# Binding a strand edge on a pyridoxamine 5'-phosphate oxidase domain

An exposed β-strand offers backbone hydrogen bonds, but water can make those too. A binder has to line up with the strand and also suit the mixture of greasy and charged side chains around it. Here the target is a pyridoxamine 5'-phosphate oxidase N-terminal domain-containing protein from Oxalobacter, and the binder is a 70-residue miniprotein. All structures and binding effects below are computed predictions, not laboratory measurements.

Target sequence: MKKAFHFLEGHEDMAFATCDREHHPKVRVLQLMKTEGHTLYFAVSPLSETYAQLQDNDRAEALAWEGDVSVRVAGKVHFDVPDETCREIYQNSQLLQRLYTHYKELAYLRFVAEKLDYYDLSVNPPVQDVYAFDKEDLPIAPDPSELEHRK

Starting binder: MKKLKLELEISSIDINKNYSRYTVVSKVISGKNKGKSLGIARLIPNKYSKKEVLKIIEEEAQENFKEYLQ

Co-folded model of the target and the binder:
């Protein structure tokens, strides 16, 4: 899993998927602010559709990719980032500082991974690594389409 | 960096003649992190012997838990 987190640190713009109240999938780009263990940090406007959807359904998926390499993270969102960490995230982000004049204009979240997928289809045999965090009873059965990916 | 005492539950499914998918549930059985678990599934080439596969799995479990618990 070290390769997966190293990949994420180089690919900060992630597709971040949520669900609305009508069970429709929604997706946008969120920039990964930092990682800590199996936790990913993001910031969203509290006025955003993303924030509202995460208040209603705390489950999300995030994806980063380049070429034949991808990392997919599934887990739960928590709006419990300590104030000191919120300030640090804001101070270390040119994007947030460009869009918001004060760090308190944002809602900071922890995305705690339950499952992480690392794929590298550029090699033979392909890399298809799956990690489940404290989910020992979760079956990690391969998706047949992912195992039989053909050009 | 100190090795963790791990219990491993290992299973595999043959995918083709060249590689198999291994599923490993690793659980810490003593110390500060007792009860923490990590499920891992990956492809391993069939050219490796049973001993070589077990060594790969044990080394990766230690490395992945270090990353998870740090």
């Amino acid at each position: 899993m070290k390769k997966a987190f190293h990949f994420l640190e180089g690919h900060e713009d992630m597709a971040f998927a949520t669900c609305d109240r009508e069970h429709h999938p929604k997706v946008r780009v969120l920039q990964l602010m930092k990682t800590e263990g199996h936790t990913l940090y993001f910031a969203v406007s509290p006025l955003s559709e993303t924030y509202a959807q995460l208040q209603d359904n705390d489950r999300a998926e995030a994806l980063a990719w380049e070429g034949d390499v991808s990392v997919r993270v599934a887990g739960k969102v928590h709006f419990d980032v300590p104030d000191e960490t919120c300030r640090e995230i804001y101070q270390n982000s040119q994007l947030l500082q460009r869009l918001y004049t004060h760090y308190k204009e944002l809602a900071y979240l922890r995305f705690v991974a339950e499952k992480l997928d690392y794929y590298d289809l550029s090699v033979n045999p392909p890399v298809q690594d799956v990690y489940a965090f404290d989910k020992e009873d979760l079956p990690i059965a391969p998706d047949p389409s992912e195992l039989e990916h053909r050009k | 960096m100190k090795k963790l005492k791990l219990e491993l539950e290992i299973s595999s499914i043959d995918i083709n003649k060249n590689y198999s998918r291994y599923t490993v549930v690793s659980k810490v059985i003593s110390g500060k992190n007792k009860g923490k678990s990590l499920g891992i599934a990956r492809l391993i080439p069939n050219k490796y012997s049973k001993k070589e596969v077990l060594k790969i799995i044990e080394e990766e479990a230690q490395e992945n838990f270090k990353e998870y618990l740090q």

The binder's third strand pairs with target residues V130, A132 and D134. Its second strand reaches the flanking loops, and its helix lies by the target's N-terminus. Each mutant is compared with the reference, the best design so far. Mutations are always in the binder.

## The helix and the target's N-terminus

E63D shortens a helix glutamate that only grazes target K2. The predicted result is a neutral change. The aspartate makes no lasting contact, suggesting there was little to lose, and the reference stays.

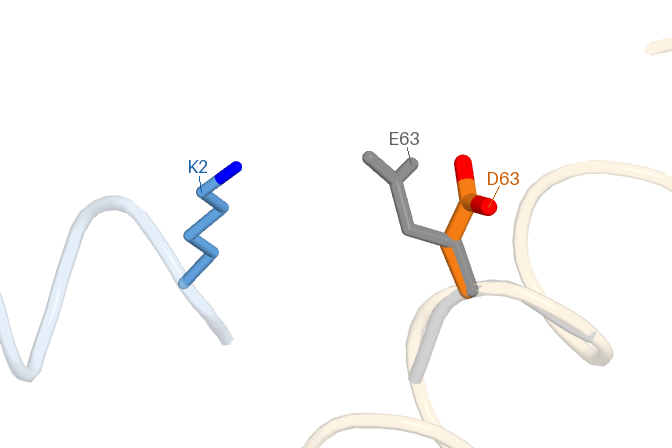
E63D near target K2, with the old side chain gray, the new one orange and target residues blue. In every panel, a dashed line is a polar contact in that particular model; a bond that most other predictions lack is treated as absent in the text.

N64K replaces a helix asparagine that hydrogen-bonds to the backbone of target M1 and rests against M1 and Y131. Should the binder carry it, predicted affinity falls sharply. No reliable pose emerges, and the mutant is dropped. A long, charged side chain probably cannot replace a compact amide here.

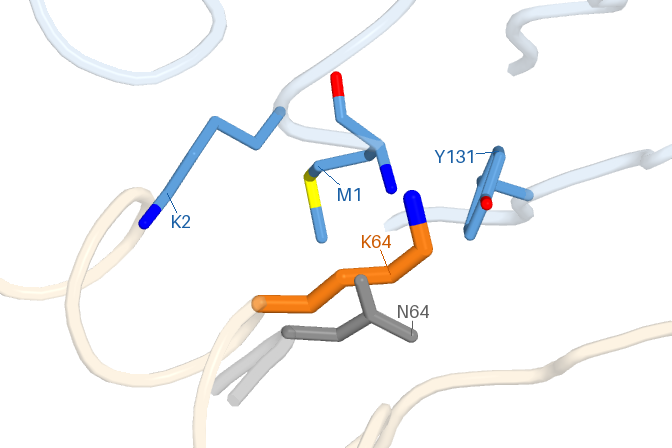
N64K laid onto the earlier design's pose, beside target M1, K2 and Y131.

I40F and Y68F come together. On the third strand, I40 touches target Y131; on the helix, Y68 lies against target H38 and F133 and hydrogen-bonds to D134. This mutant is predicted to be on par with the reference and is not kept. Both phenylalanines retain the packing, while the hydrogen bonds from binder positions 68 and 64 disappear. The ring at 68 may matter more than its hydroxyl.

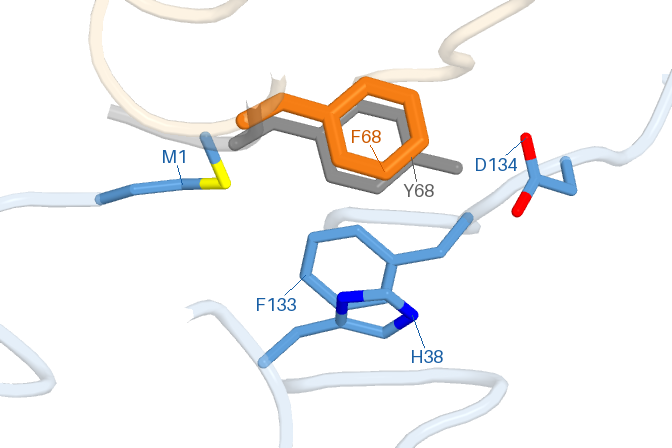
Y68F among target M1, H38, F133 and D134.

## The paired strands and the loop beyond

T23L alters a second-strand threonine with no stable target contact. Compared with the reference, it produces tighter predicted binding and is carried forward. The leucine brushes target L138 and P139, and binder Y68 now also leans on D134. A nonpolar side chain plausibly suits this greasy stretch of loop, though such light contact is only a partial explanation.

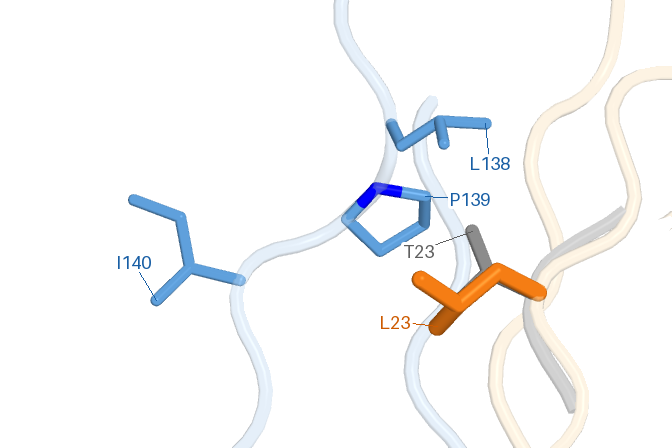
T23L facing target L138, P139 and I140.

G39A adds a methyl group where the binder's backbone pairs with target A132. With this mutation built in, the target is expected to find an essentially unchanged partner. The pairing survives and the methyl reaches target L138, but binder E67 loses a hydrogen bond to K2 and Y68 its packing against D134. These may cancel out, and the reference stays.

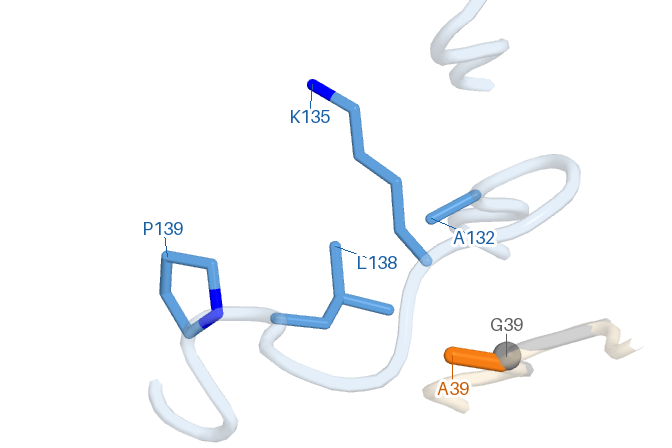
G39A with target A132, K135, L138 and P139.

I40T puts a smaller, polar residue in place of the isoleucine against target Y131. In summary, the prediction is neutral, and the mutation is left behind. Threonine still touches Y131; binder A41 gains contact with V130, while Y68 eases away from D134. Position 40 appears tolerant of both size and polarity.

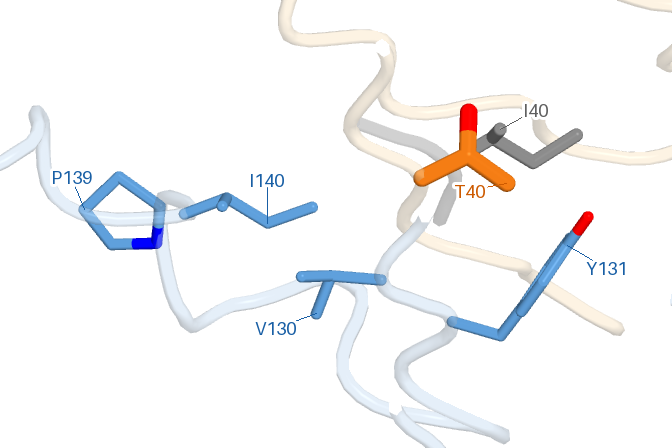
I40T near target V130, Y131, P139 and I140.

## Along the third strand and its neighbors

L43H changes a third-strand leucine resting on target P126 and Q128, and its companion E60W changes a helix glutamate with no regular contact. Should the binder carry both, its predicted affinity rises, making this the new reference. H43 hydrogen-bonds to the backbone of P126 and still touches Q128, while W60 finds no steady partner in this model. Binder R42 gains a salt bridge to D129, and P45 loses touch with P125. Histidine's ability to both pack and hydrogen-bond may help, but neither mutation is tested alone.

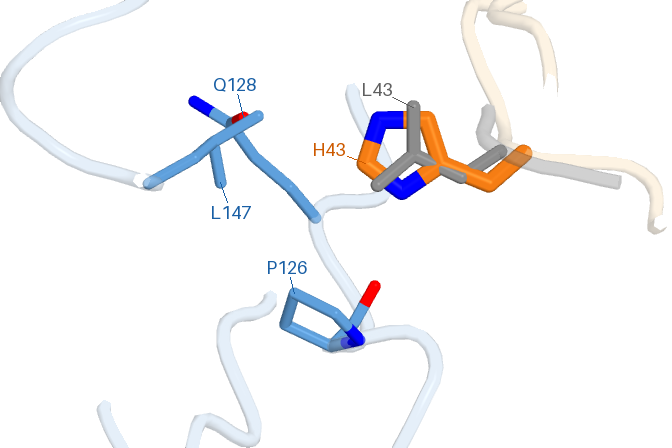
L43H with target P126, Q128 and L147.

Next, R21T is combined with L38N. On the second strand, R21 lies along target Q128 and hydrogen-bonds to its backbone; on the third, L38 contacts M1 and F133. The mutant is predicted to be far looser and is discarded. It has no dependable pose. Losing arginine's reach, putting a polar amide against F133, or both could be responsible.

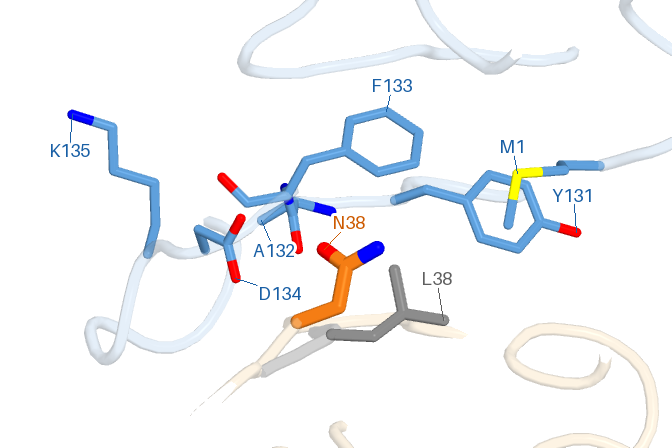
L38N laid onto the earlier design's pose, near target M1, Y131, A132, F133 and D134.

Y19H and L23R both alter the second strand, where Y19 covers target P125 and P126 and L23 skims P139. Against the reference, they produce much weaker predicted binding and are set aside. The complex cannot be placed with confidence. A smaller, more polar ring may cover the prolines poorly, and arginine brings charge to a nonpolar patch, but the two effects cannot be separated.

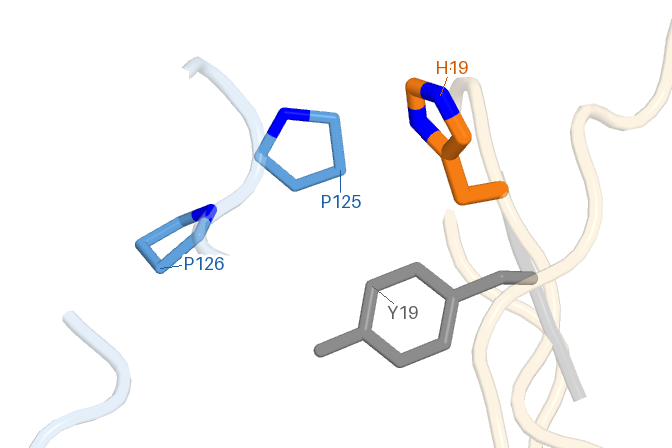
Y19H beside target P125 and P126.

## The helix and the flanking loop

N64W comes with E67D. Binder N64 holds the M1 backbone and touches M1 and Y131, while E67 contacts M1 and K2 and hydrogen-bonds to the K2 backbone. With both engineered in, the target is predicted to find a far looser partner, so the reference stands. W64 touches only Y131, and D67 forms a salt bridge with K2. Both lose M1, as does binder L38, and Y68 loses packing against D134. Releasing the target's N-terminus may cost more than the salt bridge repays.

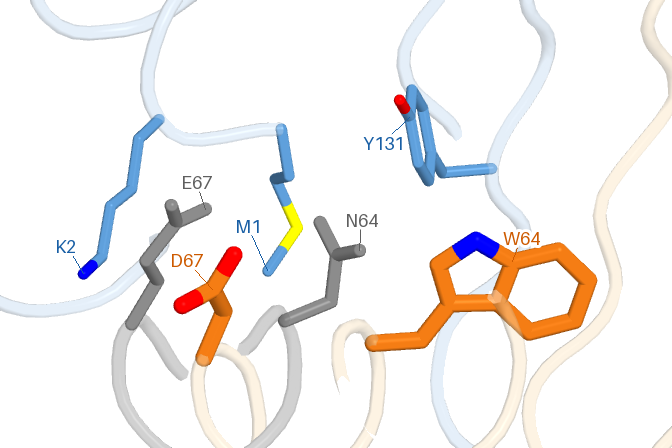
N64W and E67D with target M1, K2 and Y131.

L23Y enlarges the leucine that lightly touches target P139. The predicted verdict is a large setback, and leucine stays. Tyrosine does reach target I140 and A141, and binder W60 settles against D129 and Y131, so the contacts do not explain the loss. The ring may be too bulky for the loop to sit comfortably.

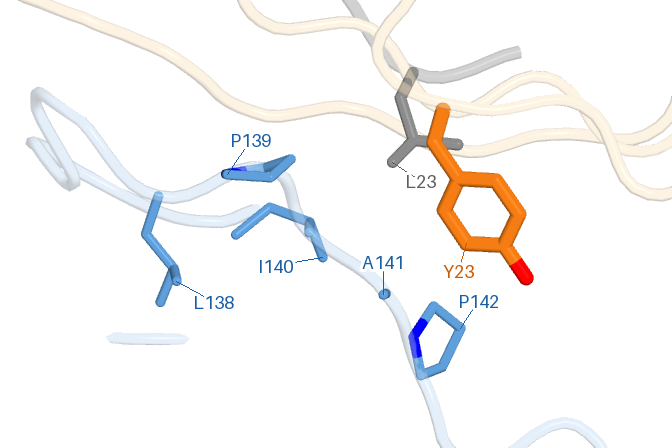
L23Y against the target loop from L138 to P142.

G39A returns, now with R42T. Binder G39 pairs with target A132, and R42, also on the third strand, lies against D129 and forms a salt bridge with it. Should the binder carry this pair, predicted affinity rises, and the mutant becomes the reference. A39 keeps the pairing and touches L138, while T42 hydrogen-bonds to D129. Binder L38 loses M1, but on the first strand I13 now meets target I140 and A141, and I15 meets P142. The loop seems to settle more fully onto the binder's sheet. G39A alone was neutral in an earlier reference, which hints at R42T or the combination as the cause.

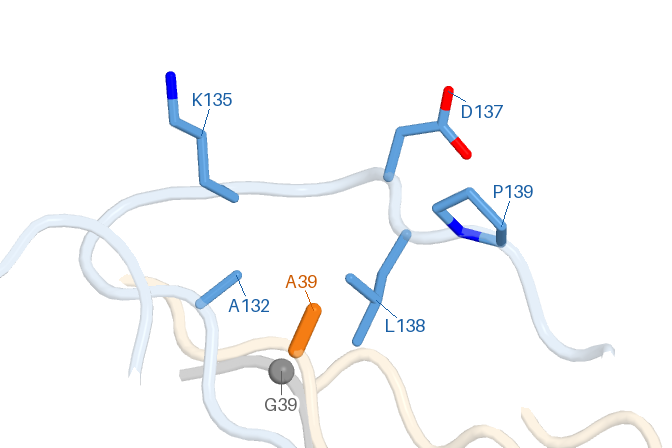
G39A with target A132, K135, D137, L138 and P139.

L23I is paired with N64R. Binder L23 now nestles against target L138 and I140, and N64 still bonds to the M1 backbone and touches Y131. The mutant is expected to be far looser and is not retained. I23 keeps only I140, R64 hydrogen-bonds to Y131 instead of M1, and binder W60 loses D129. Either mutation could be at fault, although every replacement of N64 so far has accompanied a steep predicted drop.

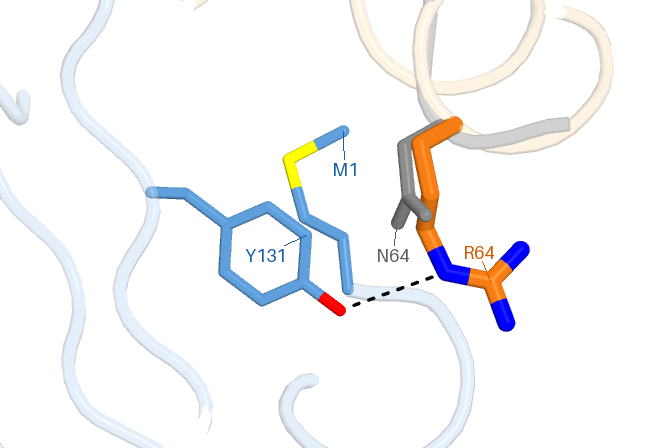
N64R near target M1 and Y131.

## Backbone pairing and the charged loop

Y19K replaces the ring over target P125 and P126, while A41P replaces a residue whose backbone pairs with V130. Compared with the reference, they produce far weaker predicted binding and are dropped. No convincing pose is found. Proline has no amide hydrogen to offer a neighboring strand, and lysine lacks a flat face for the target's prolines, so both are plausible causes.

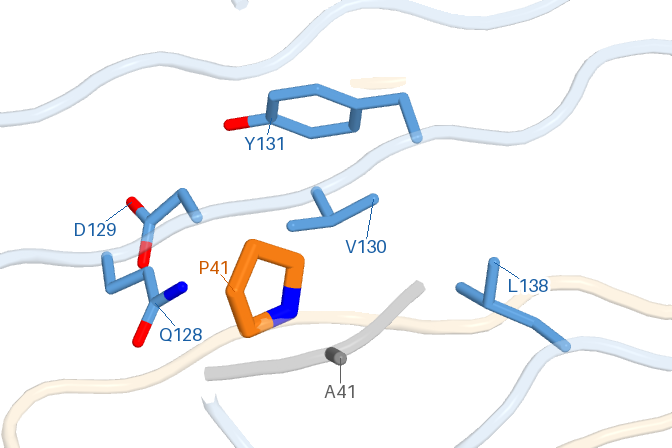
A41P laid onto the earlier design's pose, beside target Q128, D129, V130, Y131 and L138.

K27P changes the second-strand lysine that forms a salt bridge with target E136. If it is engineered in, the target is predicted to find a much looser partner, and lysine is kept. P27 has no persistent contact, binder V25 loses E136, and S37 loses hydrogen bonds to D134 and K135. A new salt bridge from binder E63 to K2 apparently cannot compensate. The lost charge and a distorted strand could both contribute.

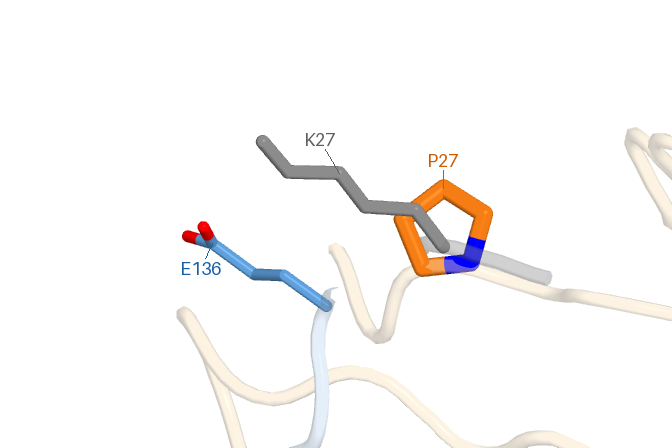
K27P near target E136.

I13A trims the isoleucine against target I140 and A141, and K27D reverses the charge facing E136. The predicted outcome is a major setback, leaving the reference unchanged. D27 pairs with target K135 instead, A13 touches P142, and binder E63 meets K2. Meanwhile, I15 loses P142, and R21 loses its hydrogen bonds to the backbones of Q128 and I140. The loop appears to shift, though neither mutation can be singled out.

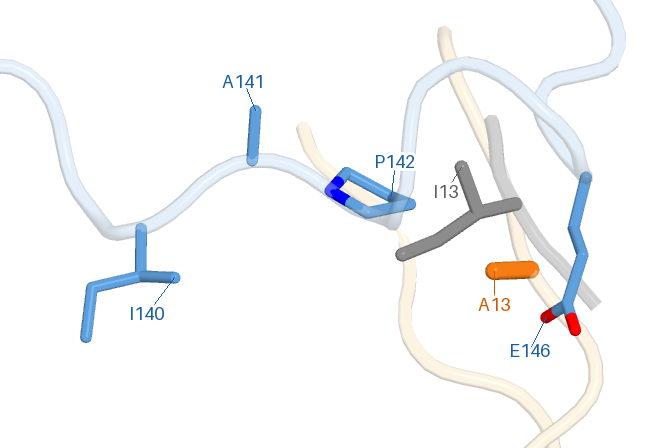
I13A with target I140, A141, P142 and E146.

## What this target wants

The best design carries T23L, G39A, R42T, L43H and E60W. It is predicted to bind far better than the starting binder, with a confidently modelled interface.

Final binder: MKKLKLELEISSIDINKNYSRYLVVSKVISGKNKGKSLAIATHIPNKYSKKEVLKIIEEWAQENFKEYLQ

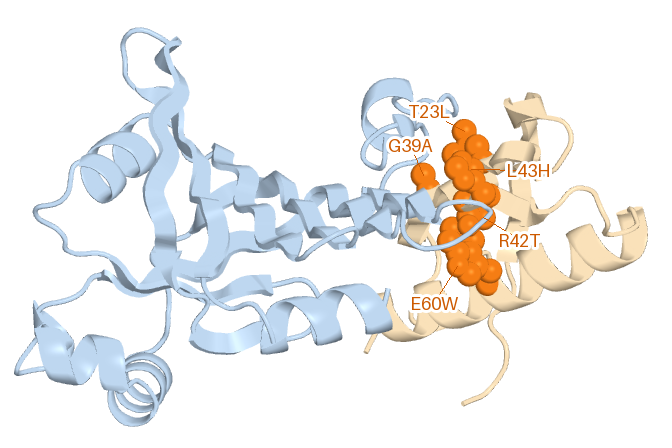
The final complex, with the target pale blue, the binder pale orange and side chains that differ from the start as orange spheres.

The predictions favor an unbroken third strand, with binder positions 37, 39 and 41 pairing to target D134, A132 and V130. Small side chains suit 39 and 41, while 40 is permissive. T42 and H43 offer hydrogen bonds to target D129 and P126, though each arrived with another mutation.

Around that strand, the models favor nonpolar cover: leucine at 23 for target L138 and I140, isoleucines at 13 and 15 for I140 to P142, Y19 over P125 and P126, and L38 and an aromatic ring at 68 against F133. W60 ends up against D129 and Y131. Among polar contacts, they favor asparagine at 64 for the M1 backbone, lysine at 27 for E136, and arginine at 21 bridging Q128 and I140.

The clearest things to avoid are lysine at 64, tyrosine at 23 and proline at 27, each of which sharply weakens predicted binding by itself. Warnings against proline at 41, or against changing 13, 19, 21 or 38, rest on paired mutations and are less certain.